# A nanobody against a halobacterial output domain

A tryptophan sits on a strand of the target, near a helix and among several acidic side chains. It marks the site where a nanobody (VHH) is modelled against a halobacterial output domain-containing protein from Planctomycetia. The structures and binding effects described here are plausible computed estimates, and none has been measured.

Target sequence: MTEPYDTPDQDAAPEILEAHWELEQVFQLFDDLSQGANVQHVQVRTASGGRAQDQSVTLLEAKELLKNGDARAIQIRYTFEAQDWCDTLMVKSDEVHIIRTRV

Starting nanobody: EVQLVESGGRLVRTGGSLRLSCAASGDISSINIMGWFRQAPGKEREVVAEILVRVGDTWHADFVKGRFTISRDNAKNTVYLQMNSLKPEDTAVYYCAARRTLLPTNPYDHWGQGTQVTVSS

A model of the two together, with the target as the first chain:
């Protein structure tokens, strides 16, 4: 079900589905996820790994890889407020490109 | 504590332009996203546009795309909504809102008082 819901008094806001974030905001997202979401799966492509070697990790492990400069891409699947999401993070030298998909 | 104060709402003619302002004060360093909402009489409040205040990425609702532009002035801690090609259906109270969380959540944490925009034929 992808249609918007018209419910009274709901302040529904569509999310910005493709954006650029500062690295500090990505760390904040990890904190927000750990505190408020049901994280189902986290997958990381490391700087030394090939495309075929994306590896399943915990959220904490992904955060540490990002802090160490070892993460090239991160994908996070989670449930928040009864909706499933997938955030795909492409790590660049000075920013992170995020694509957020409703699953 | 964050305070948001909207200004700039007034009566304009169809086809006219208007710029709304939202001045933010208080502990604004924790705010990641700001947005404009509107509510016409008898209708649900709806999002018009959003901006990632630190980076400047924006989103606009389809019903305003090409006509309205959200922007920011870093030096003034102010977010704007430039409204062009106004139509009578744009008549509403426009609210500025802000949120800290980066999760895809509906609730904005902070709201302004609203500013009335009226578009006459």
């Amino acid at each position: 079900m992808t249609e918007p819901y018209d419910t009274p008094d709901q302040d529904a806001a569509p999310e910005i589905l493709e954006a650029h974030w500062e690295l500090e905001q990505v760390f904040q997202l990890f904190d927000d996820l750990s505190q408020g979401a049901n994280v189902q799966h986290v997958q990381v492509r490391t700087a030394s790994g090939g495309r075929a070697q994306d590896q399943s990790v915990t959220l904490l492990e992904a955060k540490e890889l990002l802090k160490n400069g070892d993460a090239r891409a991160i994908q996070i699947r989670y449930t928040f407020e009864a909706q499933d999401w997938c955030d795909t993070l492409m790590v660049k030298s000075d920013e992170v490109h995020i694509i957020r998909t409703r699953v | 504590e964050v305070q948001l104060v909207e200004s700039g709402g007034r009566l304009v003619r169809t086809g006219g332009s208007l710029r709304l302002s939202c001045a933010a004060s208080g502990d604004i360093s924790s705010i990641n996203i700001m947005g404009w909402f509107r509510q016409a009489p008898g209708k649900e409040r709806e999002v018009v546009a959003e901006i990632l205040v630190r980076v400047g990425d924006t989103w606009h609702a389809d019903f305003v795309k090409g006509r309205f532009t959200i922007s920011r002035d870093n030096a003034k801690n102010t977010v704007y909504l430039q409204m062009n090609s106004l139509k009578p259906e744009d008549t509403a109270v426009y609210y500025c809102a802000a949120r800290r969380t980066l999760l895809p959540t509906n609730p904005y944490d902070h709201w302004g008082q609203g500013t009335q925009v009226t578009v006459s034929s």

Numbering runs sequentially along each chain and follows no antibody scheme. Residues belong to the nanobody unless identified as the target's. Each variant is built on the running best, initially the starting nanobody, and compared with it.

## 1. E50D, D57N, L103W

Combining E50D and D57N in CDR2 with L103W in CDR3 is computed to be strongly unfavorable. Originally, E50 rests against target A13 and I16, D57 hydrogen-bonds to target H20, and L103 fits against target D32, L33 and F80. The variant cannot be placed reliably. Tryptophan may be too bulky for the leucine's space, though either CDR2 change could contribute.

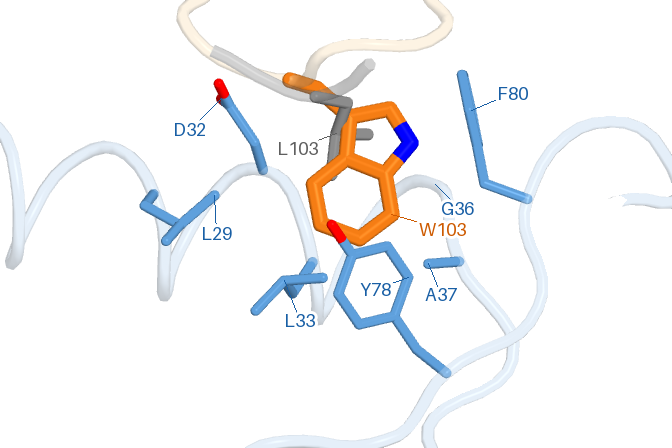
L103W, overlaid on the earlier pose, is shown with the old side chain gray, the new one orange and target residues, including D32, L33 and F80, blue. Each close-up shows one of several predicted models, with close polar atoms joined by dashes; the text follows the consensus of the predictions, so the two can differ.

## 2. L102F, N106D

The CDR3 pair L102F and N106D is computed to be highly unfavorable. L102 normally lies against target W21, Q25, Q28 and L29, while its backbone hydrogen-bonds to target D32 and R100. N106 meets target A12. No dependable pose emerges, but a rigid ring could displace that backbone, and aspartate brings negative charge to an acidic surface.

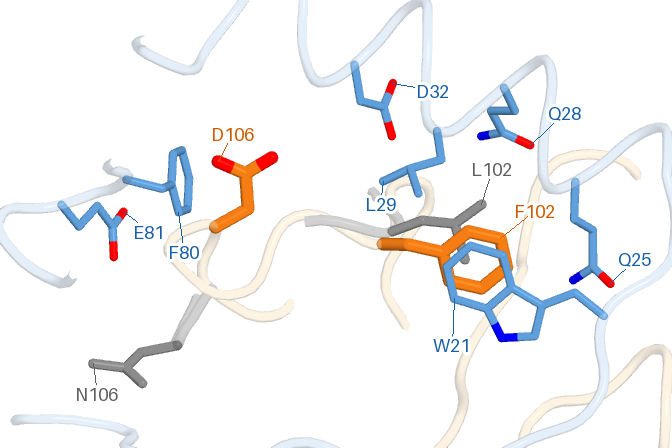
L102F and N106D are overlaid on the earlier pose beside target W21, D32 and E81.

## 3. D57S, P104S

D57S with the CDR3 change P104S is computed to be unfavorable by a wide margin. P104 nestles among target E15, Y78, F80, W85 and R100, and the variant's placement is uncertain. Proline both restrains a loop and offers a nonpolar ring to aromatic neighbors, so serine plausibly gives up both advantages.

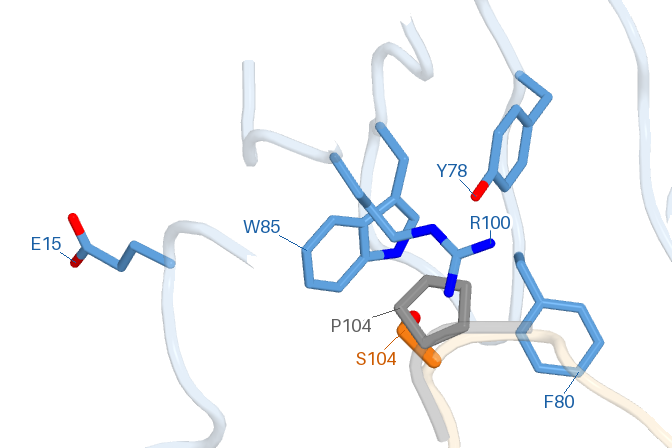
P104S is shown among target Y78, F80 and W85.

## 4. N32Q, P104V

For N32Q in CDR1 together with P104V, the computed effect is very unfavorable. N32 had hydrogen-bonded to Q25 and Q28 on the target helix; the new contacts cannot be trusted. Glutamine may overreach those partners, while valine keeps proline's nonpolar character without its ring.

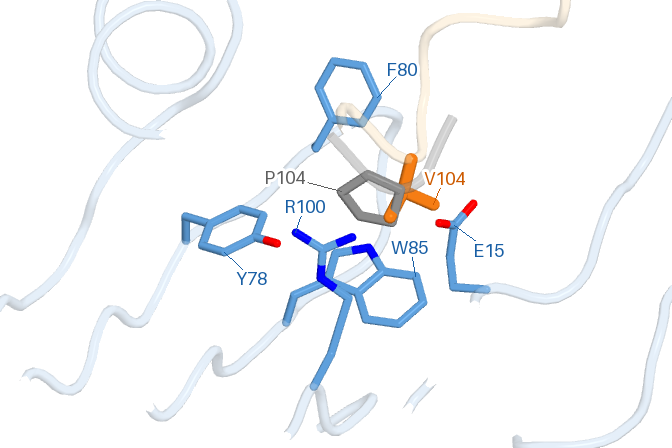
P104V is superimposed on the earlier pose near target Y78, F80 and W85.

## 5. D57S, L102I, P104I

Together, D57S, L102I and P104I are computed to be sharply unfavorable. No convincing arrangement replaces the contacts with target H20, W21 and W85. Both CDR3 positions stay hydrophobic, which suggests that shape matters too: isoleucine branches next to the backbone and fills space differently.

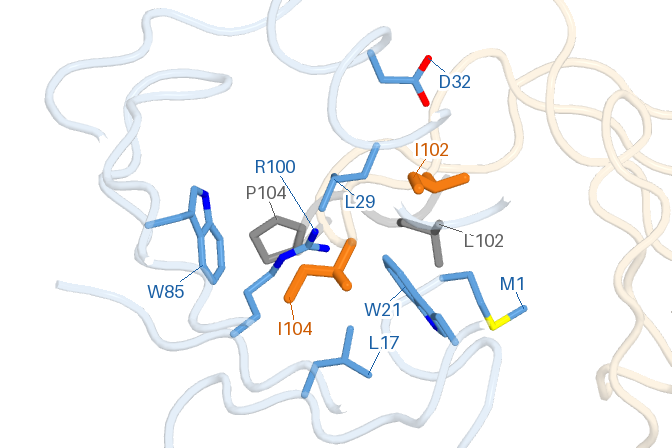
L102I and P104I appear with target W21, L29 and W85.

## 6. L102V, L103Y, P104Y

Making L102V, L103Y and P104Y at once is computed to be strongly unfavorable. The original trio spans the target's helix and aromatic cluster, whereas its replacement has no well-defined position. Valine may fall short while the tyrosines crowd their neighbors.

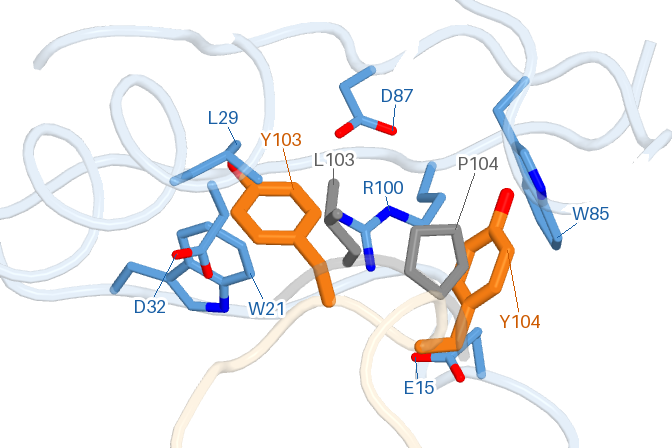
L103Y and P104Y are laid onto the earlier pose with target D32, W85 and R100.

## 7. L52F, R100Y, L103V

L52F in CDR2, with R100Y and L103V in CDR3, gives a very unfavorable computed result. Beforehand, L52 touches target I16 and the backbone of nanobody R100 hydrogen-bonds to target Q28. Valine might not reach target L33 and F80 as leucine does, but without a reliable pose the added rings are equally suspect.

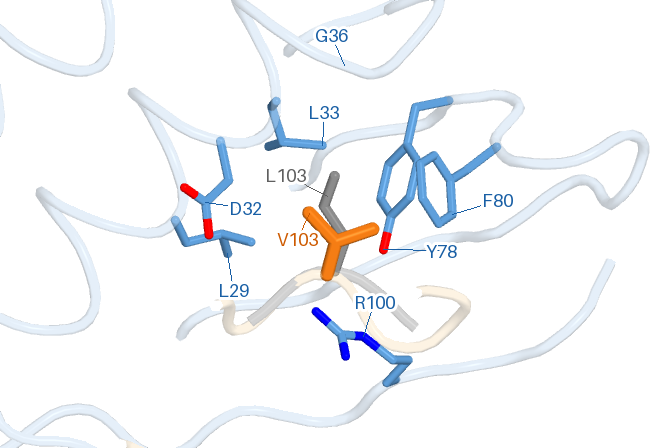
L103V is overlaid on the earlier pose near target D32, L33 and F80.

## 8. D57S, T58P, P107R

D57S and T58P in CDR2, joined by P107R in CDR3, are computed to be favorable, and this variant becomes the running best. The nanobody shifts. S57 gives up the hydrogen bonds to target H20, P58 makes no lasting contact, and R107 grazes target E81 where proline had no partner. Framework R45 also loses its salt bridge to target D11.

These contacts do not explain the gain well, although a more positive nanobody may suit the acidic site. Since D57S is tolerated here, P104S looks the likelier cause in variant 3.

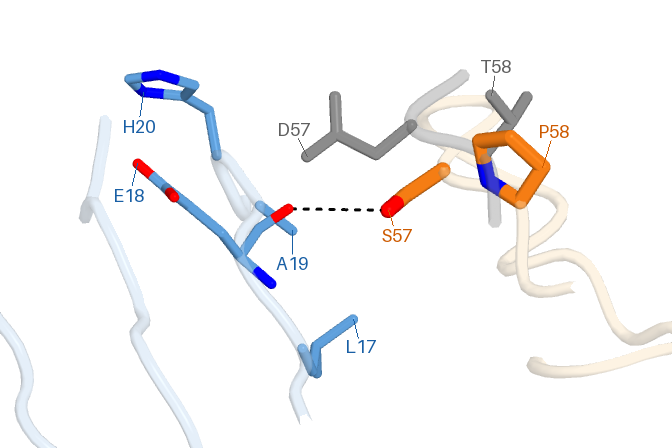
D57S and T58P are shown beside target L17, E18, A19 and H20.

## 9. R100G, T105K, N106V

The CDR3 changes R100G, T105K and N106V are computed to be unfavorable. T105 had leaned on target F80 and hydrogen-bonded to target E81; in the shifted pose, lysine only brushes target A13. Positions 100 and 106 contribute little contact before or after, making the loss of threonine's short polar side chain a reasonable explanation.

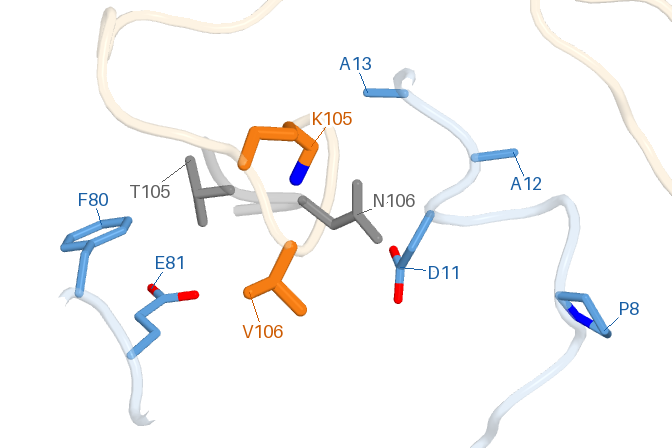
N106V and T105K appear with target D11, A13, F80 and E81.

## 10. E50G, L103G

Removing two side chains through E50G and L103G is computed to be heavily unfavorable. Position 50 has no persistent contact in either design. L103, however, had fitted against target D32, L33, G36 and F80, and glycine retains only glancing contacts as the nanobody moves. Lost hydrophobic packing is the likely cost.

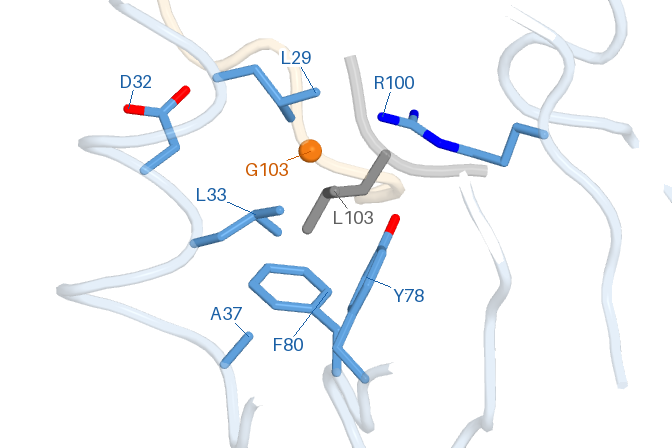
L103G is shown with target D32, L33 and F80.

## 11. V55R, P58T

V55R and the reversion P58T, both in CDR2, are computed to be favorable and are carried forward. Valine had scarcely reached target H20 and Q25. In an adjusted pose, arginine extends along target H20, W21 and E22, hydrogen-bonds to the backbone of target D94 and forms a salt bridge with target E95. S57 also gains a hydrogen bond to the target H20 backbone.

Arginine's length and charge appear well matched to this acidic patch. Threonine 58 makes no steady contact, but removing the proline could help the neighboring backbone settle.

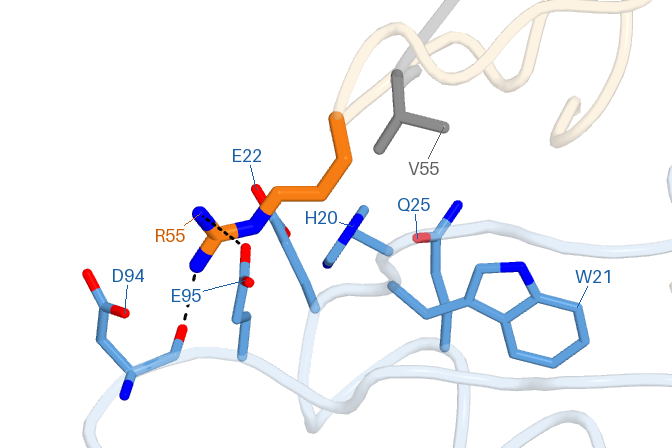
V55R is shown with target H20, W21, E22, D94 and E95.

## 12. L52W, L102K

The computed effect of L52W with L102K is severely unfavorable. In the running best, both leucines lie against target W21 and Q25; the variant finds no trustworthy pose. Burying lysine's charge is probably costly, and tryptophan may crowd the same area.

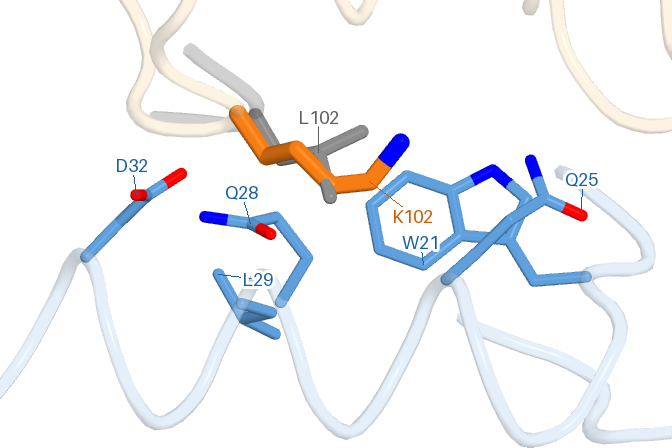
L102K appears among target W21, Q25, L29 and D32.

## 13. R54Y, S57M, R100Q

R54Y in CDR2, alongside S57M and R100Q, is computed to be unfavorable. Y54 keeps contact with target Q25 but loses target E22. M57 still meets target A19 but lacks the hydrogen bond to the target H20 backbone, and Q100 stays peripheral. Losing that bond and two positive charges may outweigh a new contact between L103 and target Y78.

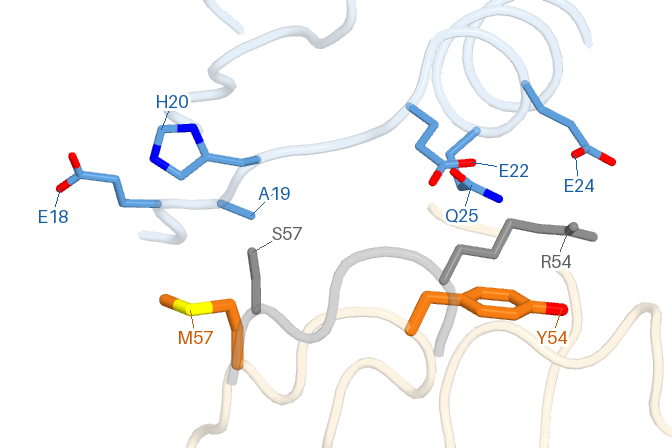
S57M and R54Y are shown near target A19, H20, E22 and Q25.

## 14. E50Y, L52Y, R55Y

Three CDR2 tyrosines, E50Y, L52Y and R55Y, are computed to be unfavorable. Y50 removes a negative charge near target E15 but loses packing on target I16, while Y52 stays against target W21. Y55 covers the same target stretch, H20 to E22, as arginine, without the bonds to target D94 and E95. S57 loses its hydrogen bond too. Aromatic packing seems a poor substitute for these polar links.

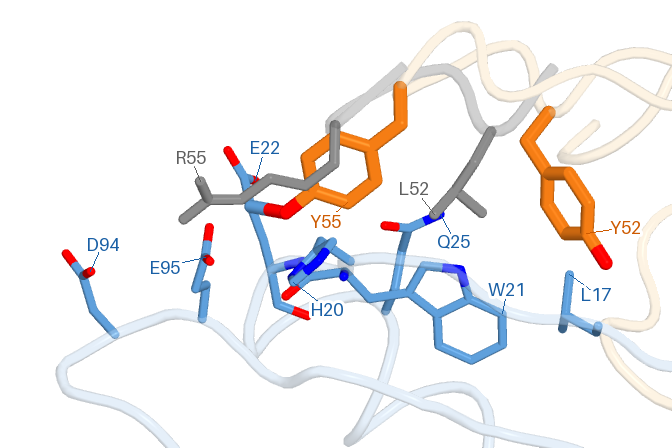
R55Y and L52Y appear with target L17, W21, D94 and E95.

## 15. L103I, P104L, N106S

L103I, P104L and N106S are computed to be unfavorable to a large degree. N106 has no stable partner in the running best, so suspicion falls on L103 and P104, which both meet target F80. The new pose is unresolved, but even hydrophobic replacements seem to fit poorly.

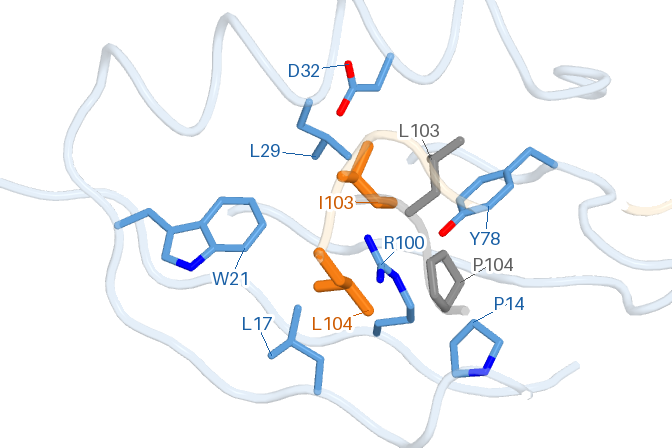
L103I and P104L are shown with target L29, D32, Y78 and R100.

## 16. W59Q, L102R

Pairing W59Q in CDR2 with L102R is computed to be strongly unfavorable. W59 had covered target P14 and I16, and L102 had lain against target W21 and L29. No reliable complex results. Both changes put polar groups where nonpolar surfaces met, suggesting that the target's acidity does not make positive charge welcome everywhere.

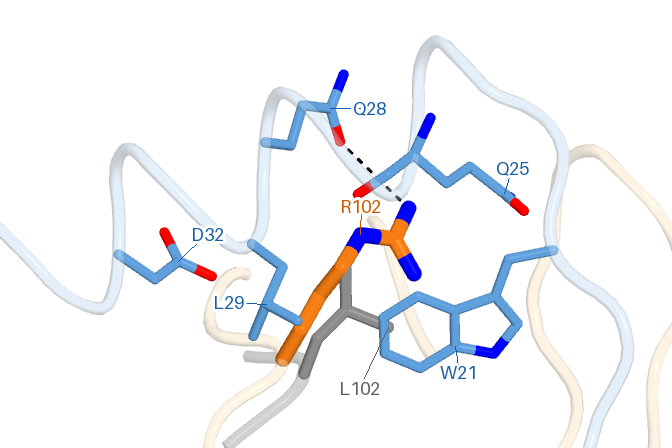
L102R appears beside target W21, Q25, L29 and D32.

## 17. R54K, S57D

R54K with the reversion S57D is computed to be favorable, and both changes are kept. D57 retains serine's contacts with target A19 and the target H20 backbone, and adds a hydrogen bond to that histidine's side chain. K54 preserves the positive charge but only skims target E22, E24 and Q25. Elsewhere, T101 gains a hydrogen bond to target D32, while L102 loses packing on target L29. The carboxylate's fuller engagement of the histidine plausibly helps, though its effect is not isolated.

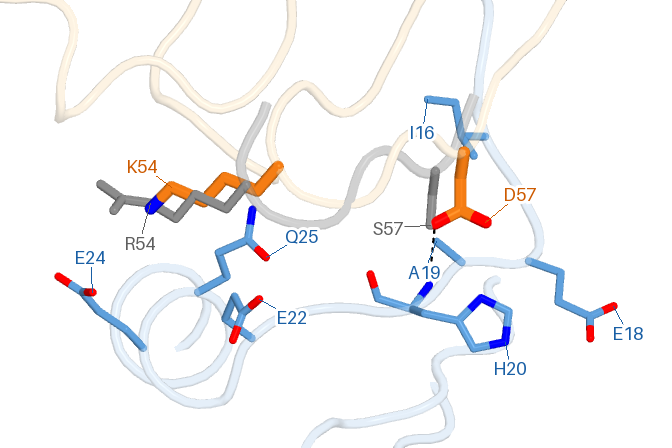
S57D and R54K are shown with target A19, H20, E22 and Q25.

## What this target wants from a binder

Variant 17 is the overall best. It differs from the start by R54K, V55R and P107R and is computed to be far more favorable, with moderate confidence in its modelled interface.

Final nanobody: EVQLVESGGRLVRTGGSLRLSCAASGDISSINIMGWFRQAPGKEREVVAEILVKRGDTWHADFVKGRFTISRDNAKNTVYLQMNSLKPEDTAVYYCAARRTLLPTNRYDHWGQGTQVTVSS

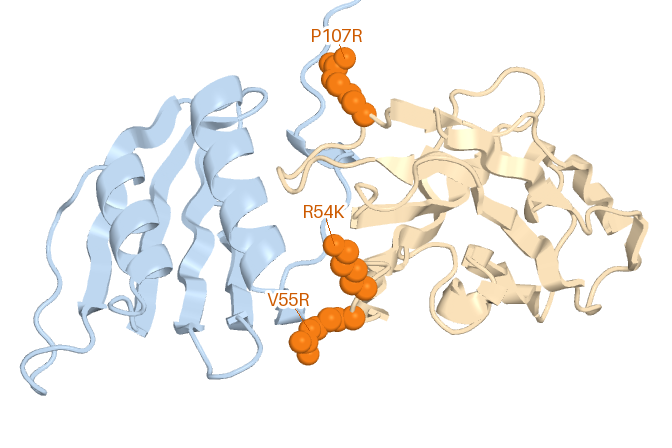
The whole final complex shows the target in pale blue and the nanobody in pale orange, with K54, R55 and R107 as orange spheres.

The predictions favor a closely fitted nonpolar core in CDR3: leucine at 102 against target W21, leucine at 103 against target L33 and F80, and proline at 104 among target Y78, F80 and W85. Every variant altering this segment fares far worse, although each carries more than one change.

Around the core, they favor specific polar partners. In the final model, R55 forms salt bridges with target E22 and E95, and R107 with target E81. Short side chains supply hydrogen bonds: D57 to target H20, N32 to target Q25 and Q28, and T101 and T105 to target D32 and E81, respectively. L52 and W59 provide nonpolar cover around target I16.

The predictions argue against resizing, rebranching or charging the core, and against trading the surrounding polar links for bulk. Positive charge is expected to serve best at the rim, where a long side chain can reach a target carboxylate.